# A nanobody against a helical face of nitric oxide dioxygenase

How does a binder cover a surface that is greasy in one place and charged right beside it? Nonpolar side chains favor burial, while charged ones give up their water only at a cost. That was the problem at this site on nitric oxide dioxygenase from Reichenbachiella. Every gain, loss or lack of change described here is a computational estimate, as is every structure; none was measured.

The target sequence: MTNTVAITPYNKKLVRATFWMVEPKADEAAEIFYTKLFEMSPELRPLFKGNMRDQGKRMMEMLSTVVKGLNTLDVLAPLVRSMGRRHVNYGIKTEHYNMAAAALMYSLKEELQENWNEEVESAWLEVYQTVSDIMQSA

The starting nanobody: EVQLVESGGGLVQAGGSLRLSCAASGFTFTTLITGWYRQAPGKQRVVVASIDEDGYTYYPDSVKGRFTISRDNAKNTVYLQMNSLKPEDTAVYYCAKIYGGGTLSVHWGQGTQVTVSS

The two are predicted to dock like this:
């Protein structure tokens, strides 16, 4: 039995509003994210092949798609699952999703500064957990 | 321009089978996901089958083992084989494609009614 909690309308609005502030700095946000992720989980570095700047751009594009599609996640779930299945094929494990959550919160906090608070963090964690659950259901 | 046309719906008794088809036209064939969704009266549209570029399929537990998605790329057609149908499968069924190539877009068919009588 999977207990999937829907993201509240308030939290969707919070995530969209704060993402709008981060989007102009997307390259910086991605760099902070991967730097923090590899500090926390050095074993992940070899799993990321190729140009890290391009990886960051793809990550931010996917994040943008998810954030803009929060009201239609059911429609986008197949795409999110496809991404999750590819991560399993690359060797990404459940514990790595937890580390990625922490790295994402760190990156957002650094970009948002005084606009970051407990409500914003909770909203982003709710979205991340929902997306992560879809990715891991592949 | 870009169109998805579903067919194969209708009335069937519980335990029966139907095969839905979705013919695509006007696409460049840069499709990331092809899926079947359904919407029962008063409910949200939900996925019941999907297939990605690599051919991997997904089914929710409610239909797993009973529904099968397949595709014929030469005919630009995707199918949904529905077996062991139950009254709770009654819904309008939509095919959709999630198309890549810059900004992601979702293209929907107009839907086909499936009614399963007890």
């Amino acid at each position: 039995m999977t207990n999937t909690v829907a993201i509240t309308p308030y939290n969707k609005k919070l995530v969209r509003a704060t993402f709008w502030m981060v989007e102009p700095k997307a390259d910086e946000a991605a760099e902070i994210f991967y730097t923090k992720l590899f500090e926390m989980s050095p074993e992940l570095r070899p799993l990321f092949k190729g140009n890290m700047r391009d990886q960051g751009k793809r990550m931010m594009e996917m994040l943008s798609t998810v954030v803009k599609g929060l009201n239609t996640l059911d429609v986008l779930a197949p795409l999110v699952r496809s991404m999750g299945r590819r991560h399993v094929n690359y060797g990404i494990k459940t514990e790595h999703y937890n580390m990625a959550a922490a790295a994402l919160m760190y990156s957002l906090k650094e970009e948002l500064q005084e606009n970051w608070n407990e409500e914003v963090e909770s909203a982003w964690l709710e979205v991340y957990q929902t997306v992560s659950d879809i990715m891991q259901s592949a | 321009e870009v169109q998805l046309v579903e067919s194969g719906g209708g009335l069937v008794q519980a335990g029966g089978s139907l095969r839905l088809s979705c013919a695509a036209s006007g696409f460049t064939f840069t499709t990331l996901i092809t899926g079947w969704y359904r919407q029962a009266p008063g409910k949200q549209r939900v996925v019941v089958a999907s297939i990605d570029e690599d051919g991997y399929t997904y089914y929710p537990d409610s239909v797993k083992g009973r529904f099968t998605i397949s595709r014929d790329n030469a005919k630009n057609t995707v199918y949904l084989q529905m077996n062991s149908l139950k009254p709770e499968d009654t819904a309008v069924y939509y095919c959709a494609k999630i198309y890549g190539g810059g900004t992601l877009s979702v293209h929907w068919g107009q839907g086909t009614q499936v009614t399963v009588s007890s």

Numbering runs sequentially along each chain, without an antibody scheme. Each mutant was compared with its parent, the best design up to that point.

## The nonpolar patch and its borders

The first mutant, I33->Q/L104->N, was predicted to impair binding severely. In the parent, I33 in CDR1 had rested on the target's P78 and L79, and L104 in CDR3 on its T65 and L79. The mutant could not be placed reliably. Amides probably made poor partners for this largely nonpolar surface, though either swap could have been responsible.

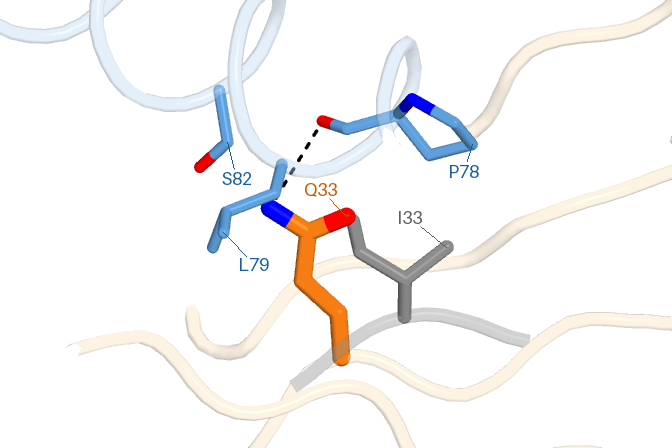
I33->Q beside target P78, L79 and S82, with the old side chain gray, the new one orange and target residues blue. The close-ups each come from a single predicted structure, whose polar contacts are dashed; the text follows the consensus of the predictions, so the two can differ.

With Y58->E/L104->I, computed binding went up. Y58 in CDR2 had hydrogen-bonded to the target's R81; glutamate still lay against that arginine and formed salt bridges with both it and R85. Binder I104 kept target T65 and traded L79 for M62. Charge pairing plausibly helped, and both swaps entered the new parent.

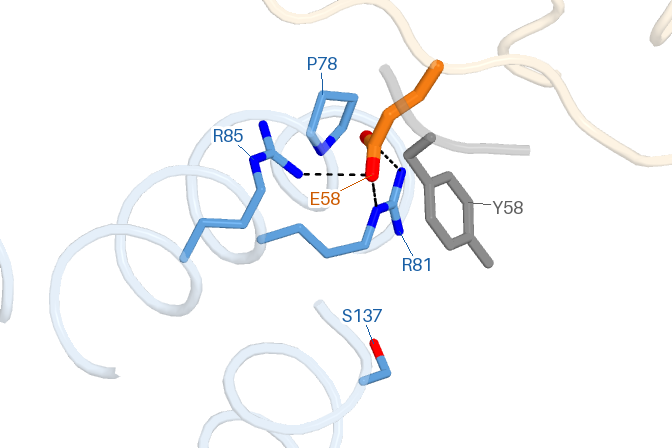
Y58->E with target P78, R81 and R85.

E53->K/I98->E came out far behind in the prediction. The parent's E53, in CDR2, had paired with target R86, while I98, in CDR3, had touched target L79. No dependable binding arrangement emerged. A positive charge facing arginine and a carboxylate facing leucine were both likely liabilities.

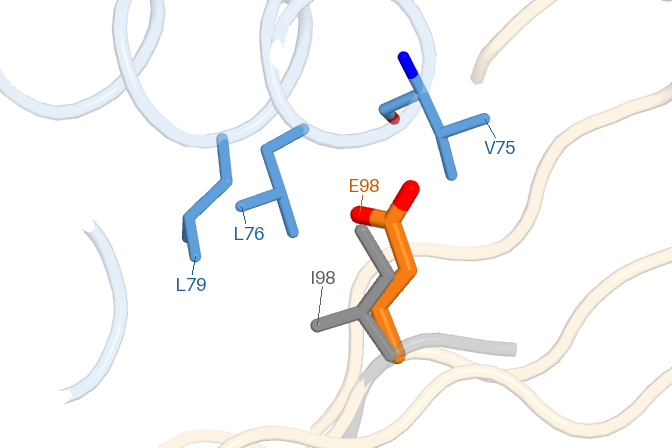
I98->E near target V75, L76 and L79, with the mutant laid onto the parent's pose.

For L32->I/S50->T, computed binding went down sharply. Binder position 32 still met target L79, and position 50 still met P78, although binder D52 lost its close fit against target S82. Both new side chains branch near the backbone and may have been awkward to accommodate, but the contacts hardly explained so large a drop.

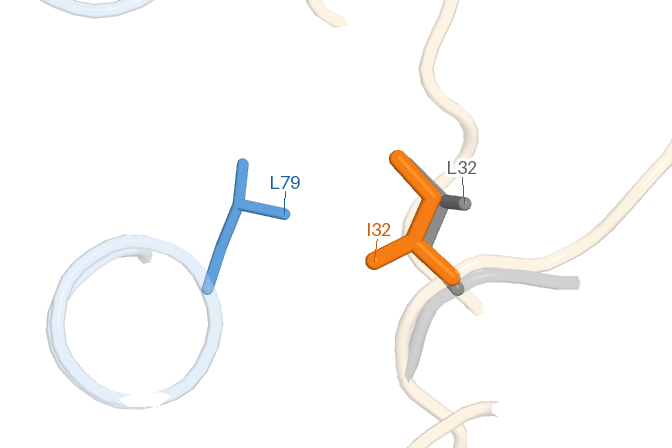
L32->I next to target L79.

I33->L/I104->E was predicted to improve binding and became the parent. Leucine kept the contacts with target P78 and L79, whereas glutamate let go of M62 and T65 and found no lasting partner. The nanobody shifted: its L32 reached target M62, its I98 reached L76, and its G102 backbone hydrogen-bonded to K68, while its S50 drew away from P78. The gain may have come from this reseating.

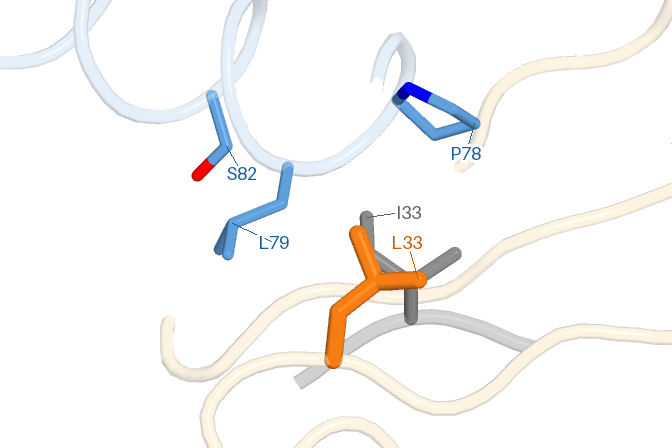
I33->L beside target P78, L79 and S82.

## The charged flanks facing CDR2 and CDR3

E58->S/G100->R came out behind in the prediction. Arginine gave CDR3 a salt bridge to target E61, which glycine had only grazed, but serine gave up the bridges to target R81 and R85. The loss at binder position 58 seemingly outweighed anything the arginine offered.

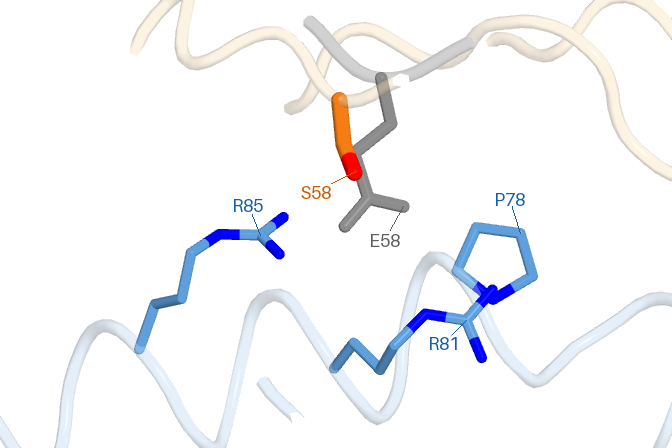
E58->S with target P78, R81 and R85.

After E53->Q/E58->W/G100->K, computed binding fell. Glutamine lost the bridges that E53 had made to the target's R58 and R86. Tryptophan leaned on target R81 without balancing its charge, and lysine merely brushed E61. Binder D52 picked up target R86, apparently too little to offset the missing acids.

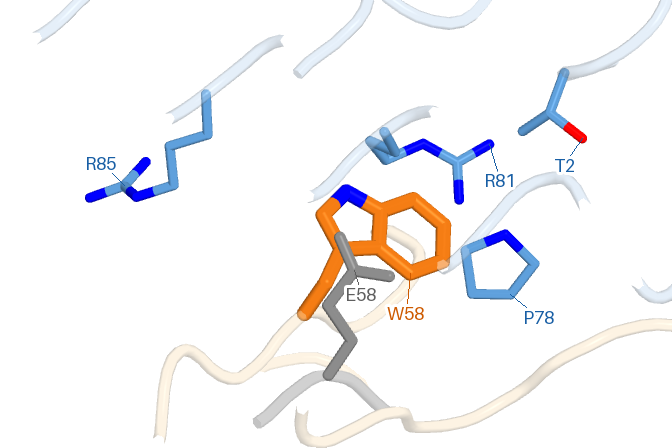
E58->W near target P78, R81 and R85.

The combination E53->S/I98->V/G100->R was predicted to impair binding. Arginine again paired with target E61, but serine held neither R58 nor R86 of the target. Valine, one carbon smaller than isoleucine, kept target L76 and lost L79. Either shortened side chain could have carried the cost.

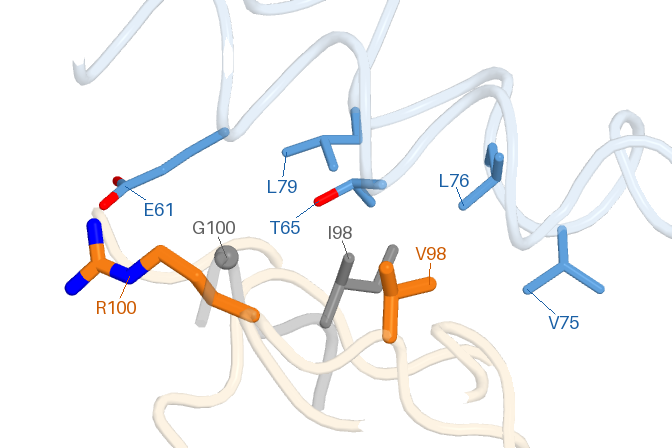
I98->V/G100->R among target E61, T65, L76 and L79.

Y56->Q/E58->L/G102->A sent computed binding steeply down. Glutamine added hydrogen bonds to target S82, and leucine lay along R81, S82 and R85, yet the salt bridges from binder position 58 were gone. So were those from binder D52 to target R85 and from binder E53 to R86, along with the CDR3 backbone bond to K68. New contacts appeared to be a poor substitute for the charge network.

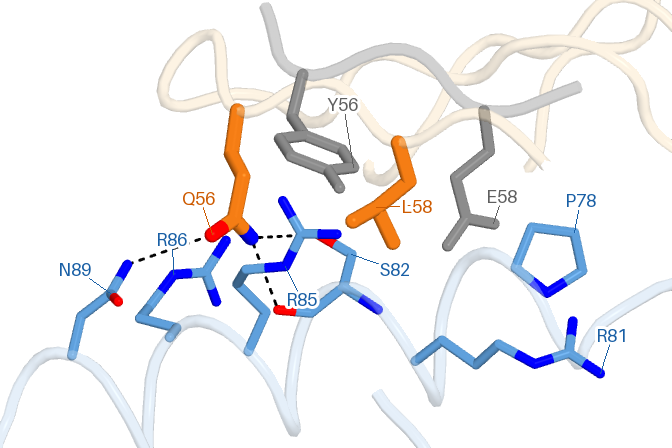
Y56->Q/E58->L with target R81, S82, R85 and R86.

E53->D/I98->V/G100->R finished behind the parent in the prediction. As before, valine lost target L79 and arginine gained E61. Aspartate preserved the negative charge but made no stable contact, suggesting that binder position 53 needed glutamate's extra reach as well.

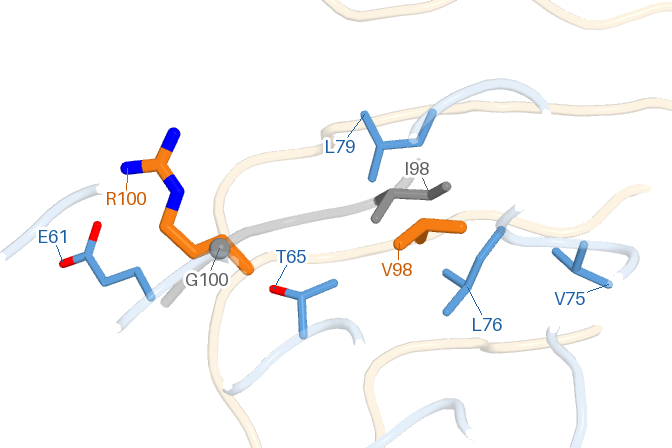
I98->V/G100->R in the D53 mutant, with target E61, T65, L76 and L79.

Y99->V/G100->R/E104->I came out ahead in the prediction and was carried forward. Arginine bridged to target E61, despite lying near the target's positive R58, and isoleucine settled against E61, M62 and T65. Valine had no persistent contact, where tyrosine had only skimmed target T65. The earlier links from binder L32, I98 and G102 to target M62, L76 and K68, respectively, disappeared. Unlike previous R100 mutants, this one left the CDR2 acids intact, which may have let the new CDR3 contacts pay off.

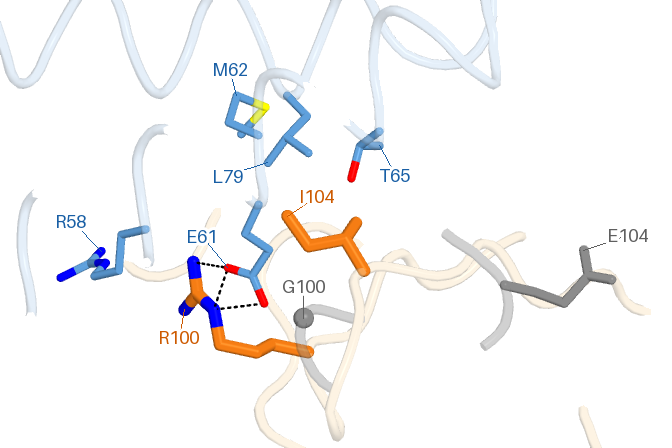
G100->R/E104->I near target R58, E61, M62 and T65, with the old binder laid onto the new pose.

E53->R/R100->L was predicted to impair binding greatly. Binder position 53 now confronted target R86 with a like charge, and leucine abandoned the bridge to target E61. Repulsion on one flank probably compounded lost attraction on the other.

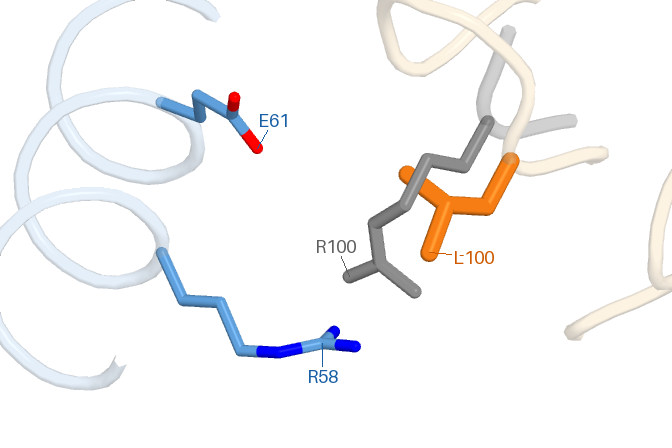
R100->L beside target R58 and E61.

## Along the target helix from P78 to R86

With L33->I/S50->I/R100->V, computed binding dropped a long way. The complex could not be modelled with confidence, so any explanation was tentative. Isoleucine had already been accommodated at binder position 33, which cast more suspicion on added bulk at 50, beside target P78, or on removing the partner of target E61.

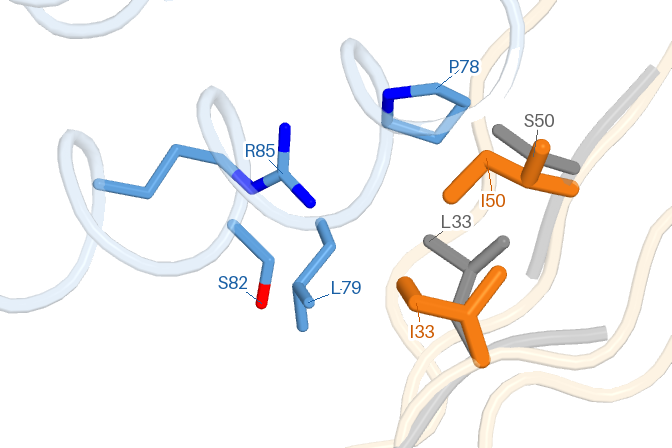
L33->I/S50->I with target P78, L79, S82 and R85.

L32->V/D52->P came out behind in the prediction. Valine still touched target L79, but proline could supply neither aspartate's hydrogen bond to S82 nor its bridge to R85. Binder E53 and D54 both lost target R86, with D54 turning to R85, so proline may have reshaped the loop.

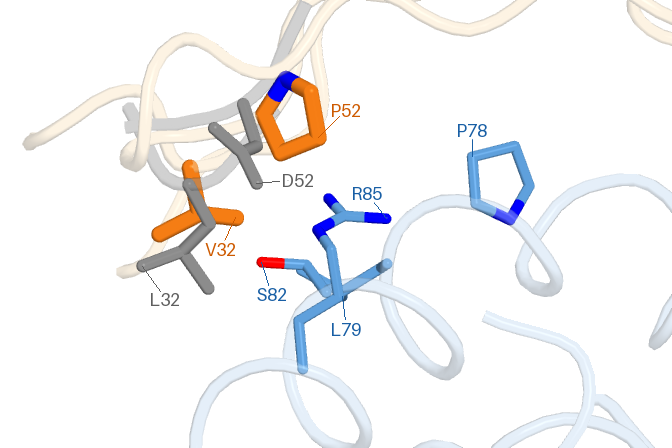
L32->V/D52->P near target P78, L79, S82 and R85.

For E58->Y/R100->W, the prediction was a large fall in binding. Tyrosine rested on target R81, and tryptophan on target R58 and E61, but the salt bridges from both positions vanished. Aromatic bulk seemed unable to replace complementary charge.

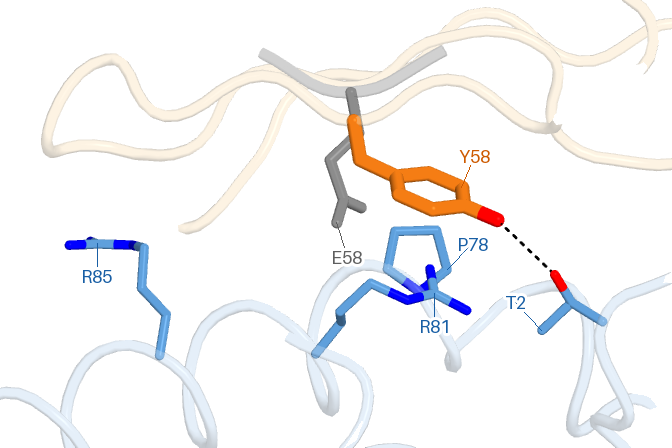
E58->Y beside target P78, R81 and R85.

## The whole interface

The best design overall carried I33->L/Y58->E/Y99->V/G100->R/L104->I. It came out far ahead of the start in the prediction, with a confidently modelled interface.

Its sequence: EVQLVESGGGLVQAGGSLRLSCAASGFTFTTLLTGWYRQAPGKQRVVVASIDEDGYTEYPDSVKGRFTISRDNAKNTVYLQMNSLKPEDTAVYYCAKIVRGGTISVHWGQGTQVTVSS

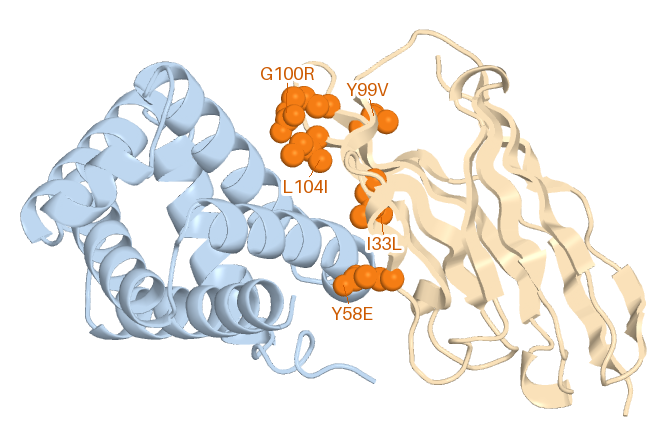
The final complex, with the target pale blue, the binder pale orange and side chains that differ from the start as orange spheres.

What, then, did this target want? The predictions favored nonpolar cover for its V75, P78 and L79, supplied by binder L32, L33 and I98 and by the untested framework residues Y37, V47 and W108. They favored acids opposite its R81, R85 and R86: binder D52, E53, D54 and E58. Every mutant that replaced E53 or E58 fell behind, although no swap was tested alone.

On the other flank, the favored combination set binder R100 against target E61 and binder I104 against M62 and T65, though position 104 also tolerated glutamate. The predictions argued against polar swaps over the nonpolar patch, branched side chains at binder position 50, proline at 52, positive charge at 53, and trading CDR2 salt bridges for bulk.